# A minibinder for the strands and cleft of an acetyltransferase

A binder at this site had to reconcile different kinds of chemistry: a glycine-rich turn offering little but backbone, strands mixing charged and hydrophobic side chains, and a cleft lined with aromatic and polar groups. The target was the [ribosomal protein bS18]-alanine N-acetyltransferase of Simiduia. The starting design, a 66-residue minibinder, laid two helices against it and extended its C-terminal tail into the cleft.

Target sequence: MTHVSAQLRLLIPSDIDAVMAIETVAHSHPWKRQSMDDSLAGHHRCVGCVVNEELVGFYIASMGGGDAELLDIAIHPSQRGRGLADLLMGDLIQWAEKKAETVFLEVRISNHKAISVYQRHDFIEVGERPNYYPTANGKEHALIMARYLR

Starting binder: SIADEDKGLFSPEFLLWLAERQFKNLLRRFKENGGEIDDDLREDIQSFLDWVDFSIVKGVYRQTDI

In silico complex, binder last:
Amino acid sequence: MTHVSAQLRLLIPSDIDAVMAIETVAHSHPWKRQSMDDSLAGHHRCVGCVVNEELVGFYIASMGGGDAELLDIAIHPSQRGRGLADLLMGDLIQWAEKKAETVFLEVRISNHKAISVYQRHDFIEVGERPNYYPTANGKEHALIMARYLR
Amino acid sequence: SIADEDKGLFSPEFLLWLAERQFKNLLRRFKENGGEIDDDLREDIQSFLDWVDFSIVKGVYRQTDI
Repeated sequence: MTHVSAQLRLLIPSDIDAVMAIETVAHSHPWKRQSMDDSLAGHHRCVGCVVNEELVGFYIASMGGGDAELLDIAIHPSQRGRGLADLLMGDLIQWAEKKAETVFLEVRISNHKAISVYQRHDFIEVGERPNYYPTANGKEHALIMARYLR
Repeated sequence: SIADEDKGLFSPEFLLWLAERQFKNLLRRFKENGGEIDDDLREDIQSFLDWVDFSIVKGVYRQTDI
């Protein structure tokens, strides 16, 4: 069953204010506006999730050399728990299957909710960086996850 | 500074590993094309160069926590 109230669309540079409004509330260390402008104006795949004509989530991905990478994904906190992340991930995979052999992402190892979302979309752990971060006092390891498409 | 902490989230070794993997793939396709660059390969080379600029030169970190 399709979510009647949620729709996906490609993002364009004029969406920058709406995208940054979500980025700044969704992430503790948001991208700078210039980085998001570069993504929206460049060769990244930028897809937004719209509910009641309002942008409430998005993802940014890259494709090159037979690989895709999820660079940024965000859902406005007020809209979490509604399956919107799964909708965005489904679109990412459908797009990546056209030309990519593998999709990569990197996620904080403590973010079990995000990891569960990625595992539902057939991402598996393929690497980790023990002691990569310079301290045991409040630093987090990064988990590298991949989905093989071919 | 945020730079040291954020550099720790995205290993230069992983990004360089991924860059090499993508470059080898493009090089393989170039050789398979008999040394020719068709439109598909040209687009993928451009996307790869943009990725290198964004990821390695500008060092933009990943935001995949949802």

Every structure and binding outcome described here was computed, and none was measured. Each mutant was compared with its parent, the best design up to that point.

## The helices and the glycine-rich turn

The first mutant combined L26->K and D50->P. Binder L26 had rested on target G65, and binder D50 had hydrogen-bonded to target H43. The predicted effect on binding was strongly unfavorable. No reliable pose emerged, so new contacts could not be assigned. Proline may have disrupted the binder's third helix, although the lysine could also have contributed.

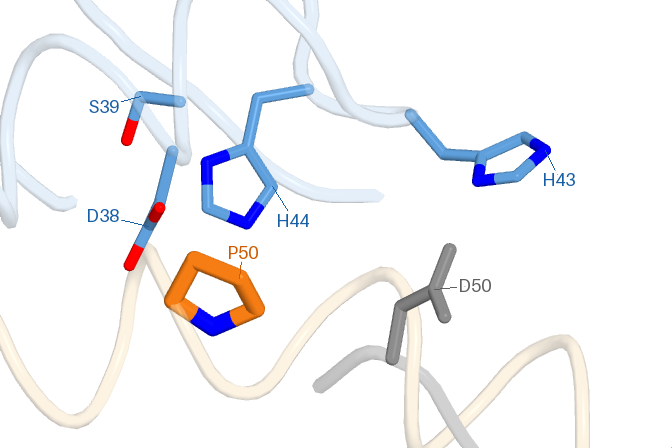
D50->P, with the mutant laid onto the parent's pose, showing the old side chain in gray, the new in orange, and target D38, S39, H43 and H44 in blue. Only one of the repeated predictions is pictured each time, with dashes for its possible hydrogen bonds; only those that persist from model to model count as bonds in the text.

F10->S and S47->G replaced two lightly engaged residues, the former grazing target R129 and Y132, the latter target H43 and M63. As far as predicted binding went, the pair was beneficial, and this mutant became the parent. The new serine lay near target P130, and the glycine near target M63 and G64. Elsewhere, binder S11 and Q22 gained hydrogen bonds to target R129 and D67, respectively, while binder D50 lost its bond to target H43. Smaller side chains may have let the helices settle differently.

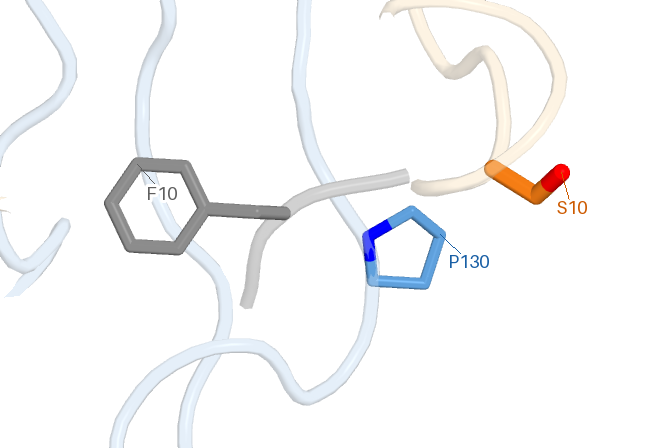
F10->S near target P130, with the old binder laid onto the new pose.

Next came N25->R and Y61->P. The asparagine had touched target G65 and hydrogen-bonded to E101; the tyrosine had leaned on target Y132 and P134, its backbone bonded to target W31. As modeled, the pair appeared to enhance binding, and both replacements were carried forward. The arginine formed salt bridges with target D67 and E101 and a hydrogen bond to the G65 backbone. The proline kept the backbone bond and packed against target W31. Charge complementarity and a stiffer tail were both plausible causes, but were not separated.

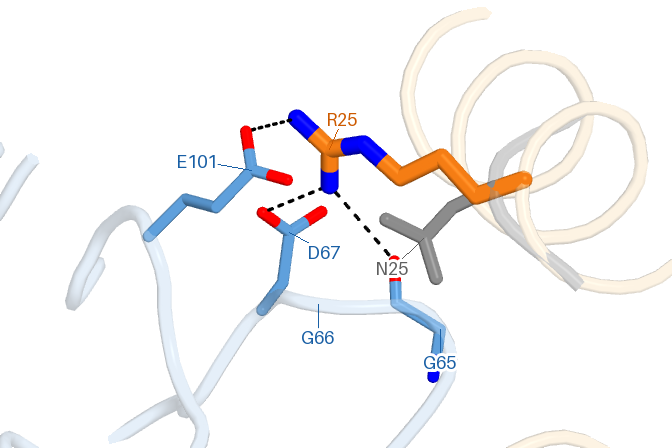
N25->R beside target G65, G66, D67 and E101.

F14->V and Q22->H altered a phenylalanine seated on target F104 and I144 and a glutamine that touched target G65 and hydrogen-bonded to D67. This mutant was predicted to bind worse. Histidine retained the glutamine's contacts, whereas valine met only target R129. Lost hydrophobic packing was a likely cost, though the histidine ring may also have fitted the turn poorly.

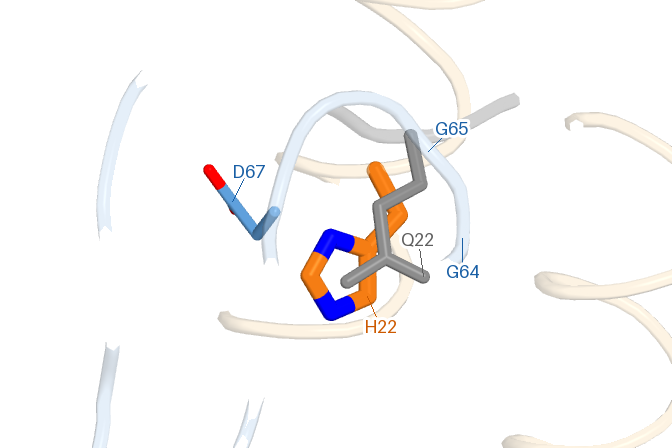
Q22->H beside target G64, G65 and D67.

## The cleft and its surroundings

Q63->R and I66->Y both lay in the tail. The glutamine had contacted target H27, W31 and D72, and the isoleucine had nestled among target I73, A85, A114, V117 and Y118. The computed effect on binding was unfavorable. Both new residues kept those partners, but binder T64 lost its packing against target E106 and Y118. The added bulk, from either replacement, may have shifted the tail.

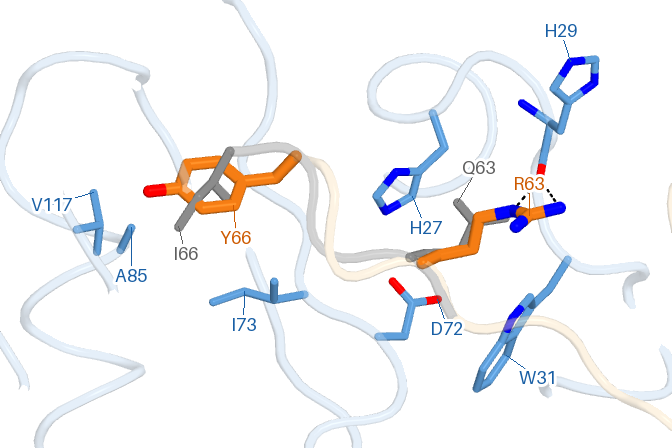
Q63->R and I66->Y among target H27, H29, W31, D72, I73, A85 and V117.

L15->E changed a leucine at the fringe of target R129, and F54->L a ring lying against target W31, H44 and L71. For predicted binding, the pair was neutral, and the parent was retained. Glutamate formed a salt bridge with target R129, while leucine kept the ring's partners. An aliphatic side chain apparently sufficed on this patch, unless the new bridge masked a loss.

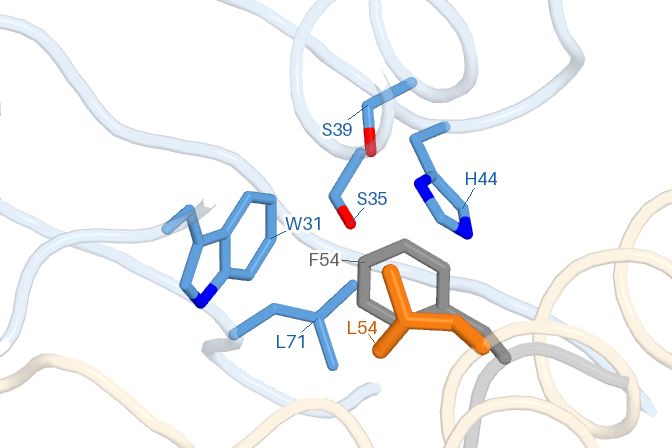
F54->L among target W31, S35, S39, H44 and L71.

L9->D and Q46->T replaced a loop leucine that skimmed target E128 and a glutamine resting on target H43. In the model, they appeared to leave binding unaffected. Aspartate only brushed target P130, and threonine still met target H43, suggesting that neither position was demanding.

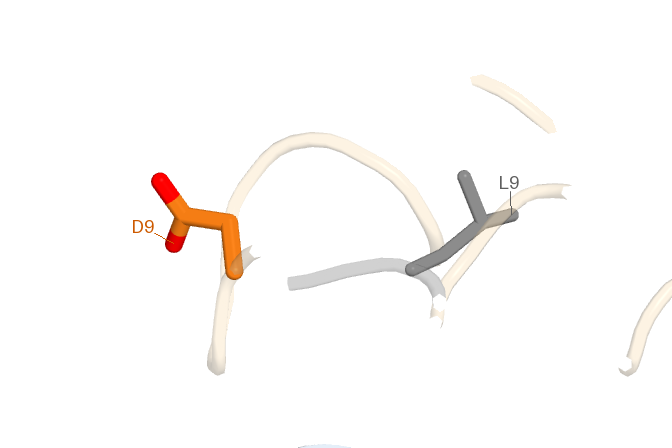
L9->D, with the old binder laid onto the new pose and no target residue close enough to draw.

## The third helix and the binder's loops

D40->Y and D44->S removed two acids. The first had hardly reached target K99; the second had touched target G64 and hydrogen-bonded to the G65 backbone. The mutant was expected to bind about as well as the parent. Tyrosine lay against target K99 and bonded to its backbone, with no evident net benefit. Serine preserved the bond to target G65, which apparently needed no charge.

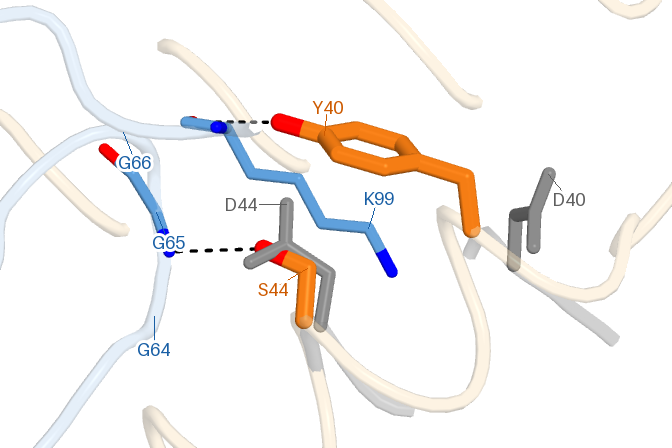
D44->S and D40->Y beside target G64, G65, G66 and K99.

K7->N and G47->L replaced a lysine without a lasting target partner and the glycine lying near target M63 and G64. The predicted effect on binding was unfavorable. Leucine packed against target H43 and M63, but binder Q22 lost its hold on target D67, and binder L26 left target G65. Bulk at position 47 probably displaced the helices, although the asparagine could not be excluded as a cause.

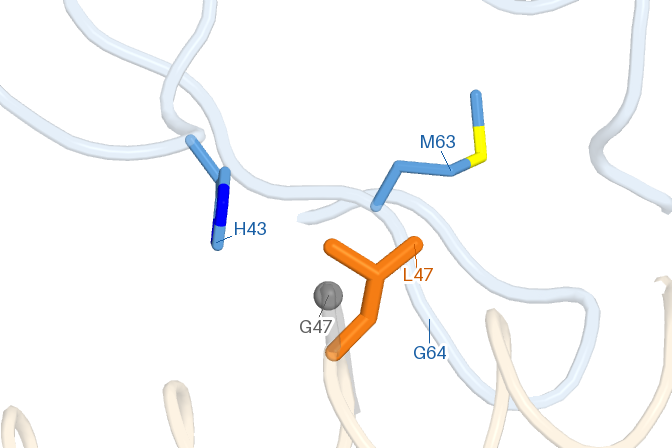
G47->L beside target H43, M63 and G64.

L9->I, at the leucine near target E128, was paired with E43->D, at a glutamate salt-bridged to target K99. In terms of modeled binding, the combination was neutral. Isoleucine made a backbone-to-backbone hydrogen bond with target E128, and the shorter acid had no stable partner. Either the bridge mattered little or the changes offset each other.

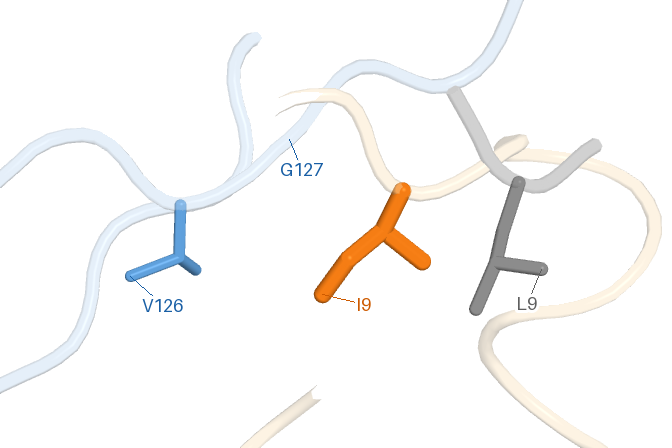
L9->I near target V126 and G127.

E43->G replaced that same bridging glutamate, while D65->M replaced a tail aspartate that had formed a salt bridge with target R108 and a hydrogen bond with N111. As modeled, the pair appeared to impair binding. Glycine made no lasting contact, and methionine only grazed target residues such as H27, R80 and N111. Since losing the bridge to target K99 had been tolerated before, the tail's lost polar contacts were the likelier cause, though glycine may also have weakened the helix.

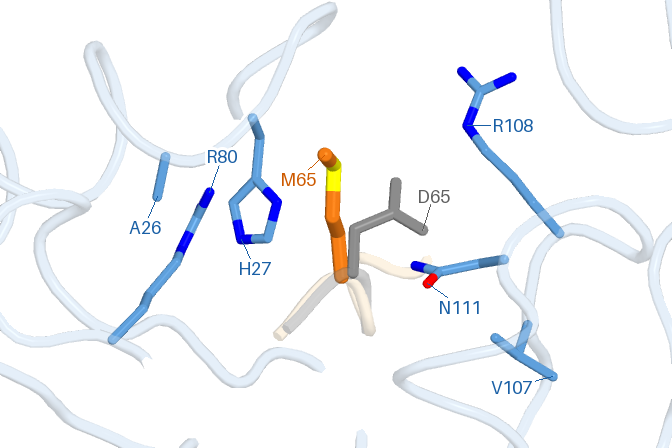
D65->M among target A26, H27, R80, V107, R108 and N111.

S55->Y and K58->Y replaced a serine just within reach of target E69 and a lysine salt-bridged to target D38. This mutant was predicted to bind far worse. Binder Y55 hydrogen-bonded to target E106 and R129, whereas binder Y58 found no steady partner. The lost bridge, crowding at position 55, or both may have outweighed the new bonds.

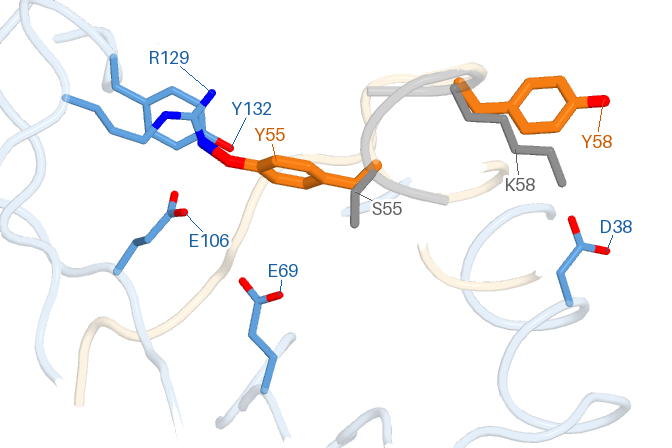
S55->Y and K58->Y with target D38, E69, E106, R129 and Y132.

## The cleft, the turn and the neighboring strands

Q63->E alone put a charge where glutamine had touched target H27, W31 and D72 and bonded to the backbones of H29, L71 and I73. Its computed effect on binding was essentially null. Of those contacts, glutamate kept only the packing on target H27 and the backbone pairing with L71 and I73. The side chain's other contacts therefore seemed dispensable.

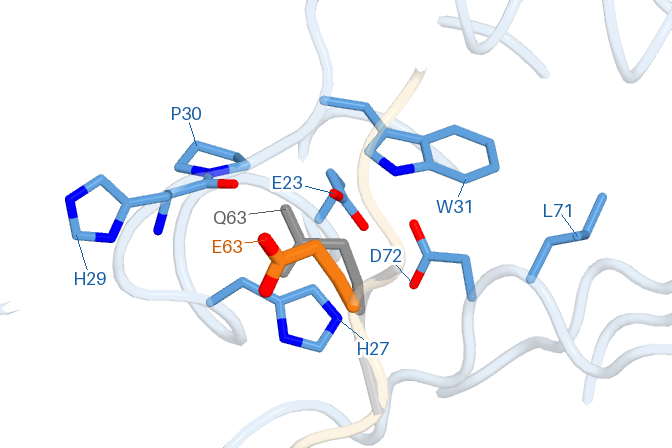
Q63->E among target E23, H27, H29, P30, W31, L71 and D72.

D44->E lengthened the acid bonded to the backbone of target G65, and F48->H replaced a ring that skirted target M63 and G64. As far as predicted binding went, the pair was neutral. Glutamate bonded to the backbones of target G65 and G66, while histidine remained peripheral. As with serine earlier, a polar group able to reach the turn seemed sufficient at position 44.

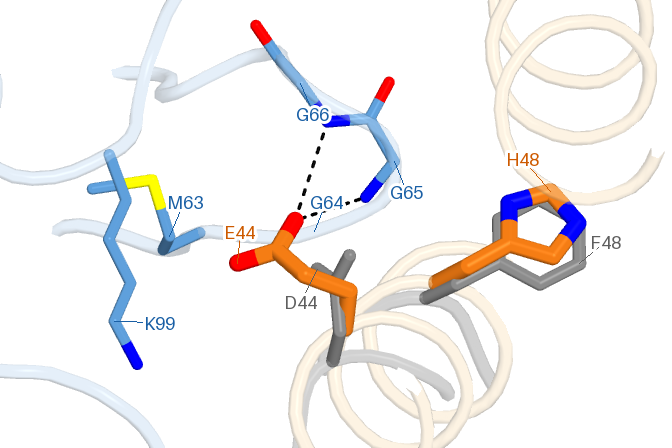
D44->E and F48->H beside target M63, G64, G65, G66 and K99.

Q22->F, also made alone, replaced the amide that lay on target G65 and hydrogen-bonded to D67. In the model, it appeared to impair binding severely. The ring packed against target G64, G65 and D67 without that bond, and binder D44 lost its contacts with the turn. A nonpolar ring probably covered polar groups it could not satisfy. The earlier histidine mutant had kept the bond yet also fared worse, so shape may have mattered too.

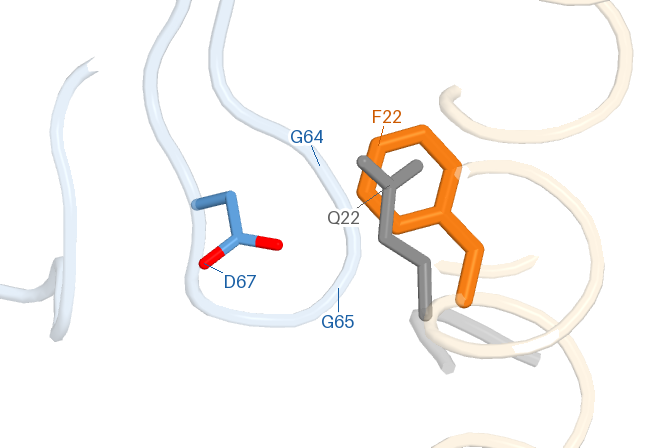
Q22->F beside target G64, G65 and D67.

D6->I replaced an aspartate in the binder's first helix that had only brushed target V126, G127 and E128. The mutant was predicted to bind better and became the parent. Isoleucine packed against target V126, and binder I2 gained contacts with target F104, V126 and Y148. Exchanging an acid for a hydrocarbon probably helped this helix settle onto the nonpolar patch.

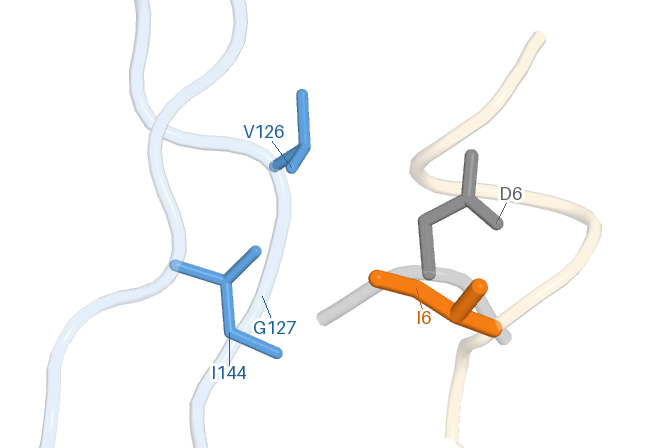
D6->I beside target V126, G127 and I144.

## The interface as a whole

The best design carried F10->S, S47->G, N25->R, Y61->P and D6->I. It was predicted to bind far better than the starting design, and its interface was modeled with confidence.

Final binder: SIADEIKGLSSPEFLLWLAERQFKRLLRRFKENGGEIDDDLREDIQGFLDWVDFSIVKGVPRQTDI

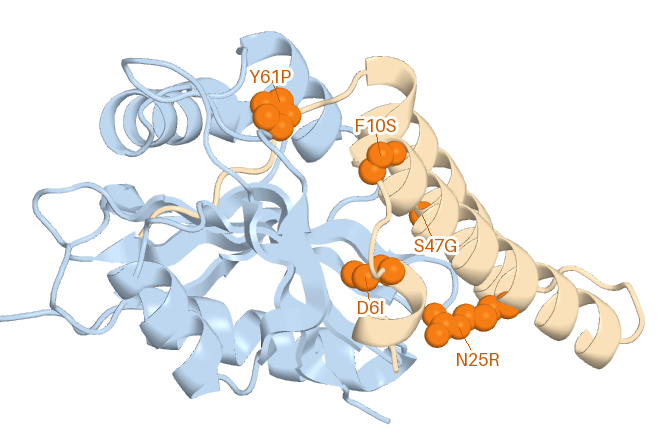
The final complex, with the target in pale blue, the binder in pale orange, and side chains that differ from the start as orange spheres.

The predictions favored hydrophobic side chains over the target's strands, where binder I2, I6, F14, W17 and L18 covered target F104, V126 and I144. Around the turn and target D67, they favored hydrogen-bond donors and positive charge, supplied by binder R21, Q22 and R25, with a polar residue at binder position 44 and minimal bulk at 47. The preferences at positions 6 and 22 rested on single replacements; the others were inferred from pairs or from contacts alone.

Toward the cleft, the favored binder placed nonpolar residues at 54 and 61 against target W31, a lysine at 58 opposite target D38, and an aspartate at 65 opposite target R108. Its tail paired with the target backbone at 63 and ended in an aliphatic side chain at 66. The predictions argued against an aromatic ring at binder position 22 and, less directly, against proline within the third helix, a small residue at 14, added bulk at 47, 55, 63 or 66, and loss of the charges at 58 and 65.